The binder covers a patch of short strands and neighbouring loops, mostly nonpolar side chains and exposed backbone, on a gamma-butyrobetaine hydroxylase-like N-terminal domain-containing protein from unclassified Acidobacteriota. It is a helical minibinder of 82 residues. Every complex we look at is a model, and every binding outcome is a prediction drawn from such models.

Our target sequence: MLKNHPIKSYVTPTLVKRVSPTQTDITWNDGHAGSYPSWYLRENCPCATCVEEFTGQRKILKGSIPATLGRVDVQPVGNYALNFRWSDGHSTGIYTFEYLRKLCPCPRCLPEGLREPTEQPGRKPGSFEV

Our starting binder: SEEEKEFALRNYRNMLRIIDEVDDPEDLNLYFIKLLLKPVTKVRGKNIDVDKVYEKIIKYFKEGEKEKAKEVLEEYMKEVMN

The two are predicted to dock like this:
Amino acid sequence: MLKNHPIKSYVTPTLVKRVSPTQTDITWNDGHAGSYPSWYLRENCPCATCVEEFTGQRKILKGSIPATLGRVDVQPVGNYALNFRWSDGHSTGIYTFEYLRKLCPCPRCLPEGLREPTEQPGRKPGSFEV
Amino acid sequence: SEEEKEFALRNYRNMLRIIDEVDDPEDLNLYFIKLLLKPVTKVRGKNIDVDKVYEKIIKYFKEGEKEKAKEVLEEYMKEVMN
């Protein structure tokens, strides 16, 4: 029935650890593991408020989410996604498991690493454009 | 197939890890047990009521009986691997 392709494309978290309000660790059914800062997830929120519908361009300026942004809650959505509620009141993002796996910031997935988190927006002009 | 069995065994090990690492019976991670059971049953083409397996695992987990929850999972794996 299923061809080998559907098995290999199956992406599921196996553990979501709320390490701190600012960090969520996700392990995946393929054995991969990532540590996701809350500011990084918030900056990459896929909802229509955060992403321009017609162009796919991100409406959130890079560096505008402070490093102190917290995860208030995280819940599964159906069998395919997570929803995060953030300390800034934002809660409309539906992060599919495939999207979260694609965002994995570990050195193998993102060899350039994440940029330094923003402590105070507007301190340096370059802080927002990375 | 061997690919199907390896997928099932990987999911089994991950479900055991969830049971070991989670203490709070209301932890969202227990829901991932259900998500890991479903594709194994489907890939192996078995007629197993995954919802009942999950509910039994959760029941033992809520009673503080992690080893019994693992036994439910082990019995499920014996059936699905046949």

Each mutant is compared with the parent sequence, the best design so far. Residues belong to the binder unless I assign them to the target.

## Mutant 1: Leu9 and Leu28

We begin with p.Leu9Lys and p.Leu28Ser. Leu9 has no steady contact, while Leu28, on helix 2, grazes target Val16, Arg18, Val74 and Pro76. Computed binding is about unchanged, so the parent stays. Lys9 makes no contact and Ser28 rests on target Pro76, suggesting that leucine contributes little here.

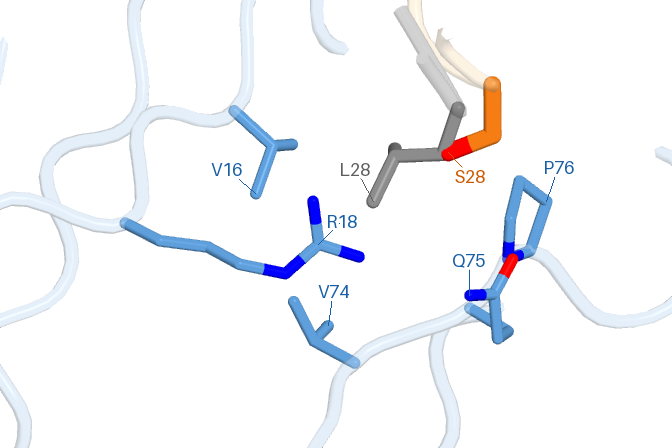
Here is p.Leu28Ser near target Val16, Val74 and Pro76, with the old side chain gray, the new one orange and target residues blue. The close-ups each come from a single predicted structure, whose polar contacts are dashed; the text counts only contacts that most of the models share.

## Mutant 2: Arg10 and Asn11

On helix 1 we have p.Arg10Ser and p.Asn11His. Arg10 brushes target Asn29, and Asn11 has no steady partner. The mutant scores level with the parent and is set aside. Ser10 still brushes target Asn29 and His11 hydrogen-bonds to it, perhaps gaining little over bonding with water.

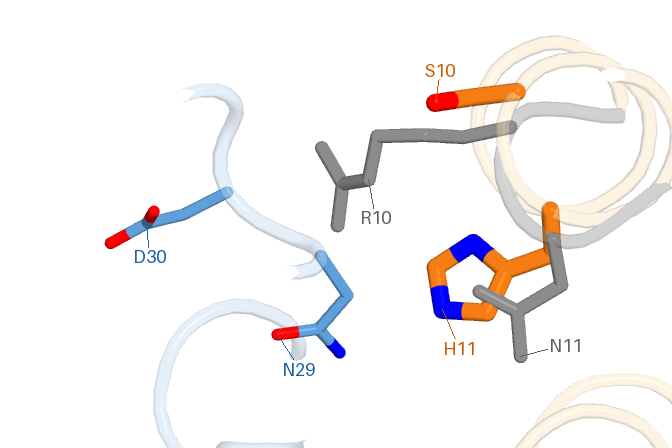
We see p.Arg10Ser and p.Asn11His beside target Asn29 and Asp30.

## Mutant 3: Ile18 and Phe32

Now take p.Ile18Phe and p.Phe32Tyr. Ile18 lies against target Thr14, and Phe32 against target Pro13, Val16 and Leu82. The pair underperforms badly in silico and is dropped. No reliable complex emerges, so we cannot separate added bulk at 18 from added polarity at 32.

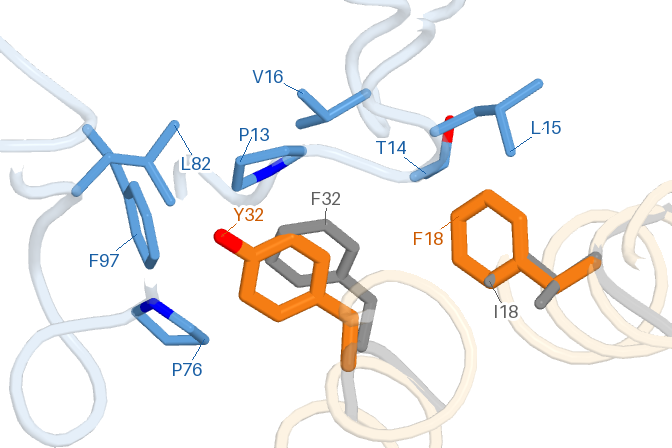
Overlaid on the earlier pose, p.Ile18Phe and p.Phe32Tyr appear near target Pro13, Thr14 and Val16.

## Mutant 4: Glu21 and Phe32

Here p.Glu21Asp shortens a side chain that skims target Leu15 and Lys17, and p.Phe32Leu replaces the ring on target Pro13, Val16 and Leu82. This is a poorer predicted binder, and we discard it. Asp21 loses touch, Leu32 settles along target Pro13 to Val16, and the pose shifts, costing Phe7 and Ile18 contacts. Leucine may underfill the ring's space, though either mutation could contribute.

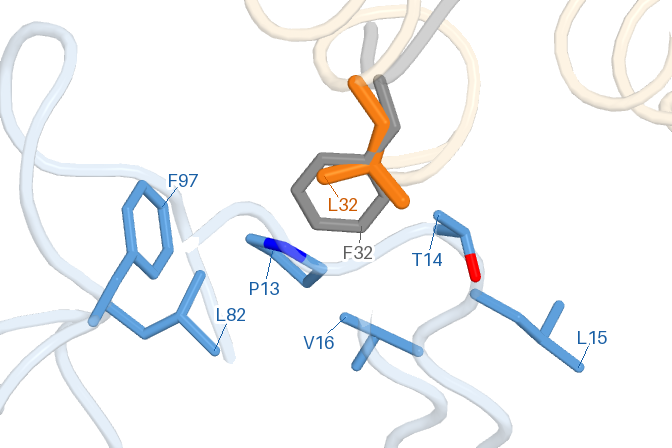
This shows p.Phe32Leu with target Pro13, Val16 and Leu82.

## Mutant 5: Leu28

By itself, p.Leu28Met changes the residue loosely touching target Val16, Arg18, Val74 and Pro76. Computed binding goes up, and this becomes the parent sequence. Met28 packs against target Val16, Val74 and Pro76. Its flexible, unbranched chain probably reaches into a nonpolar patch that leucine only skims.

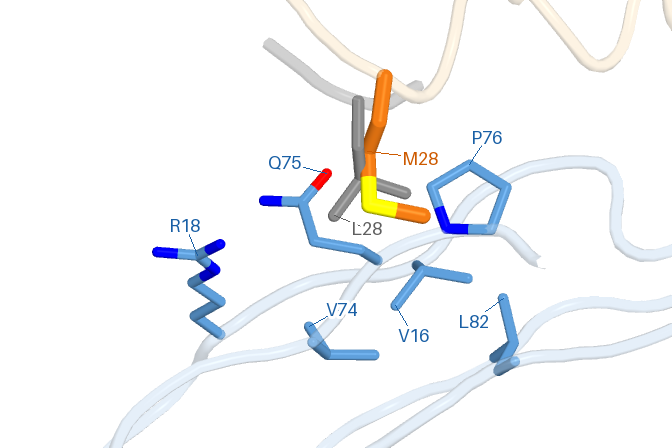
Target Val16, Val74 and Pro76 surround p.Leu28Met.

## Mutant 6: Asn11 and Met28

Next come p.Asn11Arg and p.Met28Lys. Asn11 just reaches target Asn29, and Met28 sits on target Val16, Val74 and Pro76. The pair is expected to reduce affinity, so we keep the parent. Arg11 finds no partner, and Val43 loses target Ile7. Lys28 hydrogen-bonds to target Gln75 but leaves both valines, plausibly because its charge suits them poorly.

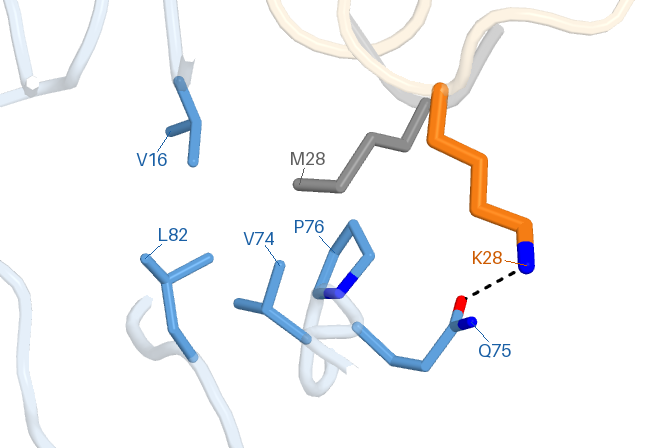
We see p.Met28Lys near target Val16, Val74, Gln75 and Pro76.

## Mutant 7: Leu35

The mutation p.Leu35Phe enlarges a helix 2 residue touching target Thr12, Asn79 and Phe97. It scores below the parent and goes no further. Phe35 keeps target Asn79 and Phe97 but loses Thr12, so a flat, rigid ring may fit less well than an aliphatic chain.

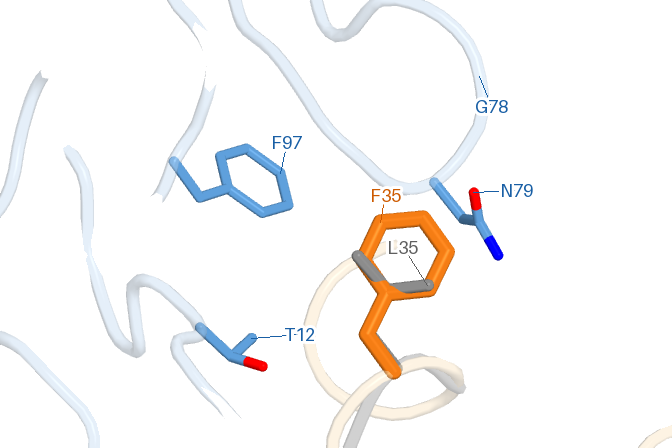
Here p.Leu35Phe sits among target Thr12, Asn79 and Phe97.

## Mutant 8: Phe32

Alone, p.Phe32Tyr adds a hydroxyl to the ring on target Pro13 and Val16. Computed binding goes down sharply, and the parent stays. Tyr32 touches the same residues, so the contacts do not explain the drop. My inference is that the hydroxyl is buried without a hydrogen-bond partner.

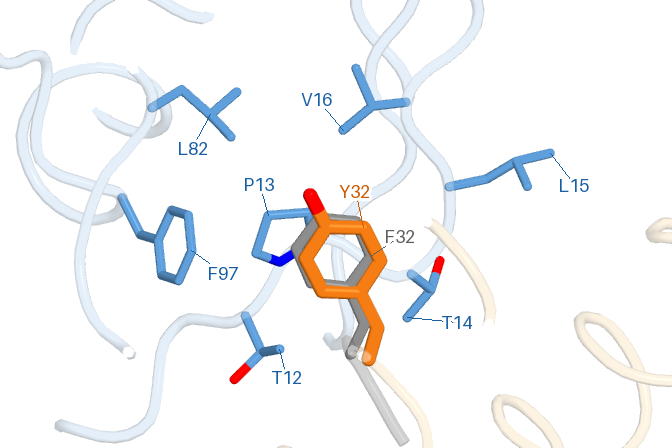
This view places p.Phe32Tyr by target Pro13, Val16, Leu82 and Phe97.

## Mutant 9: Asn29 and Leu36

Consider p.Asn29Val with p.Leu36Ser. Binder Asn29 touches target Leu15 and hydrogen-bonds to the target's Val16 backbone, while Leu36 covers target Thr12 and Thr14. This far poorer predicted binder is dropped, and it has no trustworthy pose. Valine's side chain cannot hydrogen-bond and serine offers little packing, so either loss might matter.

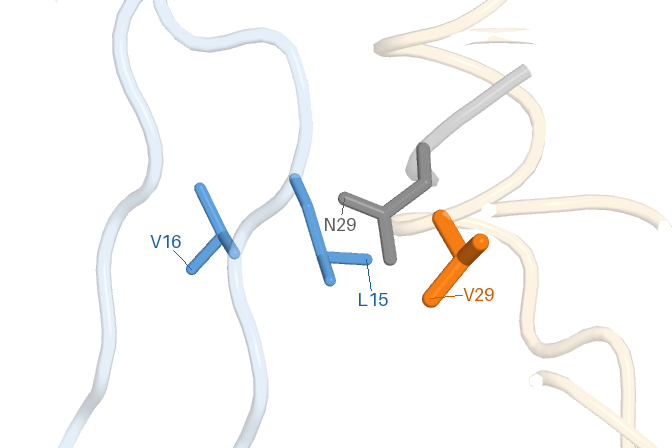
We see p.Asn29Val beside target Leu15 and Val16.

## Mutant 10: Phe7 and Phe32

With p.Phe7Met and p.Phe32Trp we change the rings on target Ile7 and Tyr10, and on target Pro13 and Val16, respectively. Predicted affinity holds about steady, and the parent remains. Met7 loses contact, while Trp32 also reaches target Thr14, Pro76, Leu82 and Phe97. The effects may cancel, but position 32 seems to have room for a larger ring.

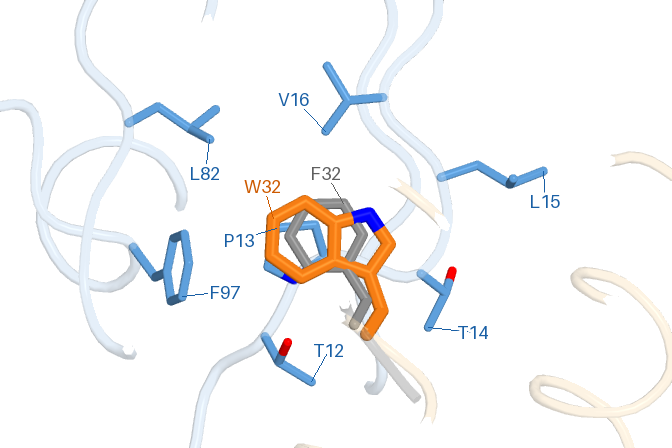
Target Pro13, Val16, Leu82 and Phe97 frame p.Phe32Trp.

## Mutant 11: Phe7, Asn11, Asn14 and Lys38

This mutant combines p.Phe7Leu, p.Asn11Glu, p.Asn14Thr and p.Lys38Thr. Phe7 meets target Ile7 and Tyr10, and Asn14 meets target Thr14 and bonds to the target's Asn29 backbone. Asn11 and Lys38 graze target Asn29 and Asn79, respectively. It underperforms in silico and is left behind. Leu7 keeps its partners, Glu11 bonds to target Tyr10, and Thr38 touches nothing. Binder Thr14 loses the backbone bond, one possible cause among several.

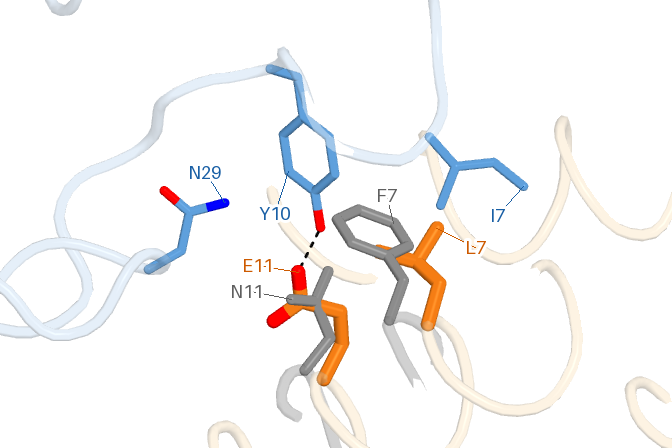
Shown are p.Phe7Leu and p.Asn11Glu near target Ile7, Tyr10 and Asn29.

## Mutant 12: Asn14, Phe32, Leu35 and Pro39

Now p.Asn14Arg, p.Phe32Tyr, p.Leu35Phe and p.Pro39Lys arrive together. The old residues contact, in order, target Thr14 and Asn29; Pro13 and Val16; Thr12, Asn79 and Phe97; and Tyr10. The mutant scores far below the parent, which we keep. Its placement is uncertain, but Tyr32 and Phe35 each lower predicted binding alone and may suffice as an explanation.

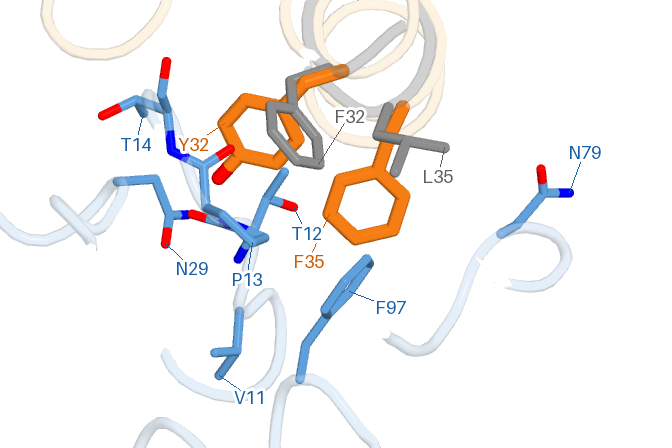
Laid onto the earlier pose, p.Phe32Tyr and p.Leu35Phe appear with target Thr12, Pro13 and Phe97.

## Mutant 13: Arg10, Met28, Asn29 and Phe32

Take p.Arg10Glu, p.Met28Ala, p.Asn29Ala and p.Phe32Asn. Arg10 and binder Asn29 bond to the target backbone at Asn29 and Val16, respectively, while Met28 and Phe32 pack around target Val16. These mutations are expected to reduce affinity greatly and are discarded. No dependable pose results, probably because so much packing and hydrogen bonding go at once.

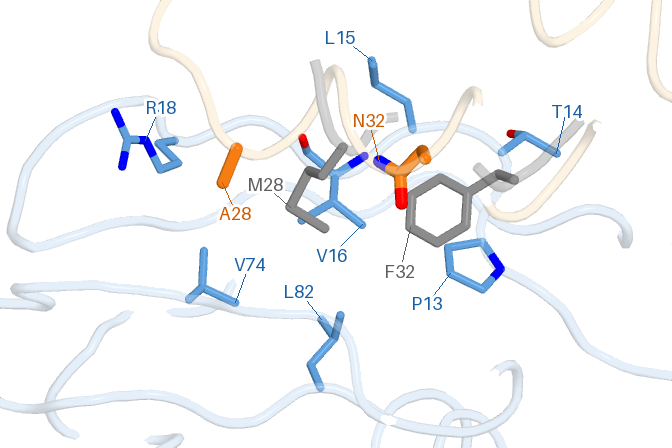
We see p.Met28Ala and p.Phe32Asn near target Pro13, Val16 and Val74.

## Mutant 14: Leu36 and Pro39

In p.Leu36Gln and p.Pro39Val, the outgoing leucine covers target Thr12 and Thr14, and the proline meets target Tyr10. Computed binding goes down, so neither is kept. Val39 retains target Tyr10, but Phe7 loses it. Gln36 holds only target Thr14, and its polar amide may cover the threonine methyl groups less well.

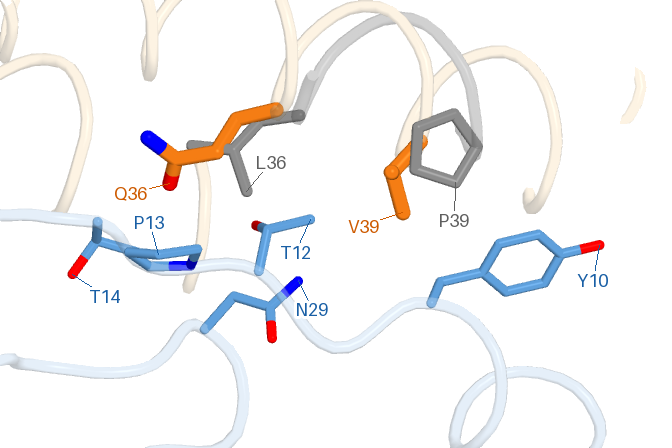
Here p.Leu36Gln and p.Pro39Val face target Tyr10, Thr12 and Thr14.

## Mutant 15: Glu3, Met28, Asn29 and Pro39

Next are p.Glu3Tyr, p.Met28Val, p.Asn29Tyr and p.Pro39His. The old residues touch, in order, target Ile7; Val16, Val74 and Pro76; Leu15 and the Val16 backbone; and Tyr10. We get a much poorer predicted binder, with no credible pose, and set it aside. Tyrosine may be too large for asparagine's backbone bond, though no mutation is isolated.

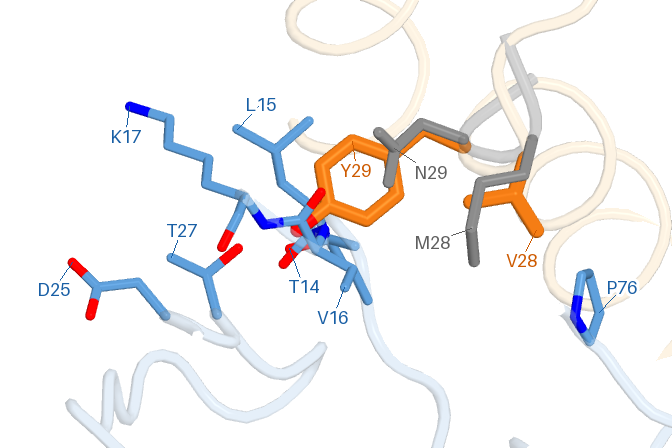
On the earlier pose, p.Met28Val and p.Asn29Tyr are drawn with target Leu15, Val16 and Pro76.

## Mutant 16: Pro39 and Lys42

Further along helix 2 come p.Pro39Ile and p.Lys42Glu. Pro39 rests on target Tyr10, and Lys42 brushes target Met1 and Tyr10. The pair outperforms the parent in silico and replaces it. Both new residues pack against target Tyr10, Glu42 also hydrogen-bonds to it, and Phe32 gains target Thr14. Engaging both the tyrosine's ring and its polar character may help, as may a helix without proline.

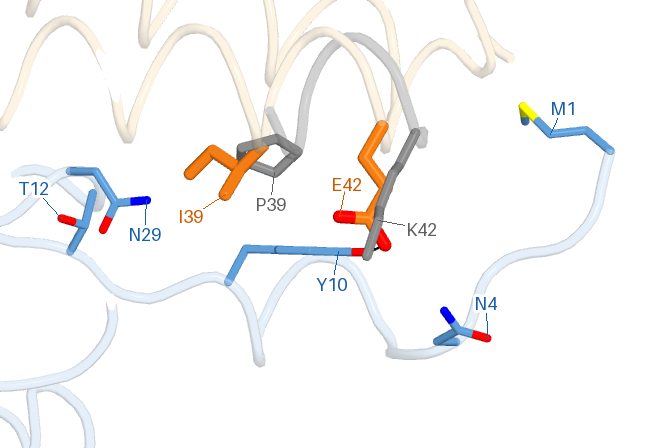
We see p.Pro39Ile and p.Lys42Glu beside target Met1 and Tyr10.

## Mutant 17: Asn11, Tyr31, Leu35 and Glu63

Here we have p.Asn11Gln, p.Tyr31Gly, p.Leu35Ile and p.Glu63Lys. Asn11 grazes target Asn29, and Tyr31 lies on target Pro76 and bonds to the target's Gly78 backbone. Leu35 touches target Asn79 and Phe97, while Glu63, on helix 3, has no partner. The set is expected to enhance affinity and becomes the parent. Gln11 bonds to the target's Asn29 backbone and Ile35 adds target Thr12. Gly31 and Lys63 make no contact, and Phe7 loses target Tyr10. The gains may outweigh the losses, but no single mutation can take credit.

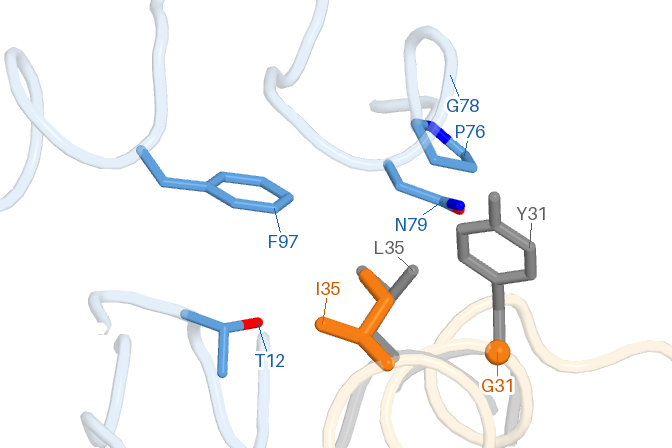
Target Thr12, Pro76, Gly78 and Phe97 accompany p.Tyr31Gly and p.Leu35Ile.

## Mutant 18: Arg17, Asn29, Phe32 and Ile35

Consider p.Arg17Ile, p.Asn29Ile, p.Phe32Val and p.Ile35Asn. Arg17 and binder Asn29 touch target Leu15, the asparagine also bonding to the target's Val16 backbone. Phe32 and Ile35 span target Thr12 to Thr14, Val16, Asn79 and Phe97. Computed binding goes down steeply, and the parent stands. No pose is reliable, plausibly because the backbone bond and central packing are disrupted together.

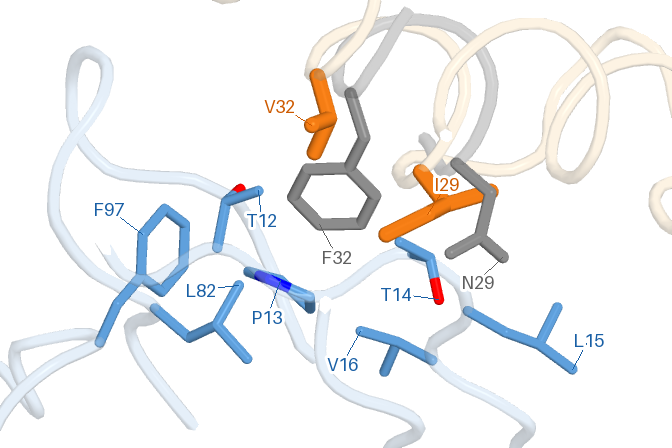
This shows p.Asn29Ile and p.Phe32Val near target Leu15, Val16 and Phe97.

## What the target wants

Our best design is mutant 17, a far better predicted binder than the start. It carries p.Asn11Gln, p.Leu28Met, p.Tyr31Gly, p.Leu35Ile, p.Pro39Ile, p.Lys42Glu and p.Glu63Lys.

Its sequence: SEEEKEFALRQYRNMLRIIDEVDDPEDMNLGFIKILLKIVTEVRGKNIDVDKVYEKIIKYFKKGEKEKAKEVLEEYMKEVMN

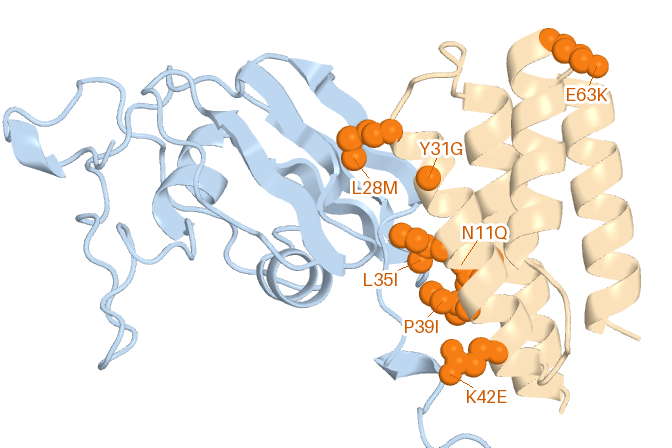
The whole final complex shows the target pale blue, the binder pale orange and side chains changed from the start as orange spheres.

The predictions favor a mostly nonpolar face on helix 2: methionine at 28 for target Val16, Val74 and Pro76, phenylalanine at 32 over target Pro13 and Val16, and aliphatic chains at 35 and 36 around target Thr12. Tryptophan at 32 appears tolerated, and Tyr31 appears dispensable.

Around that core, they favor Asn29 bonding to the target's Val16 backbone, although it is never changed alone, and Ile39 with Glu42 at target Tyr10. Helix 1 lends support, with Gln11 at the target's Asn29 backbone, Asn14 and Ile18 on target Thr14, and Glu21 in a salt bridge with target Lys17.

The clearest things to avoid, by these predictions, are tyrosine at 32 and phenylalanine at 35. Combined mutations also argue, less firmly, against lysine at 28, smaller residues at 32 and polar ones at 36.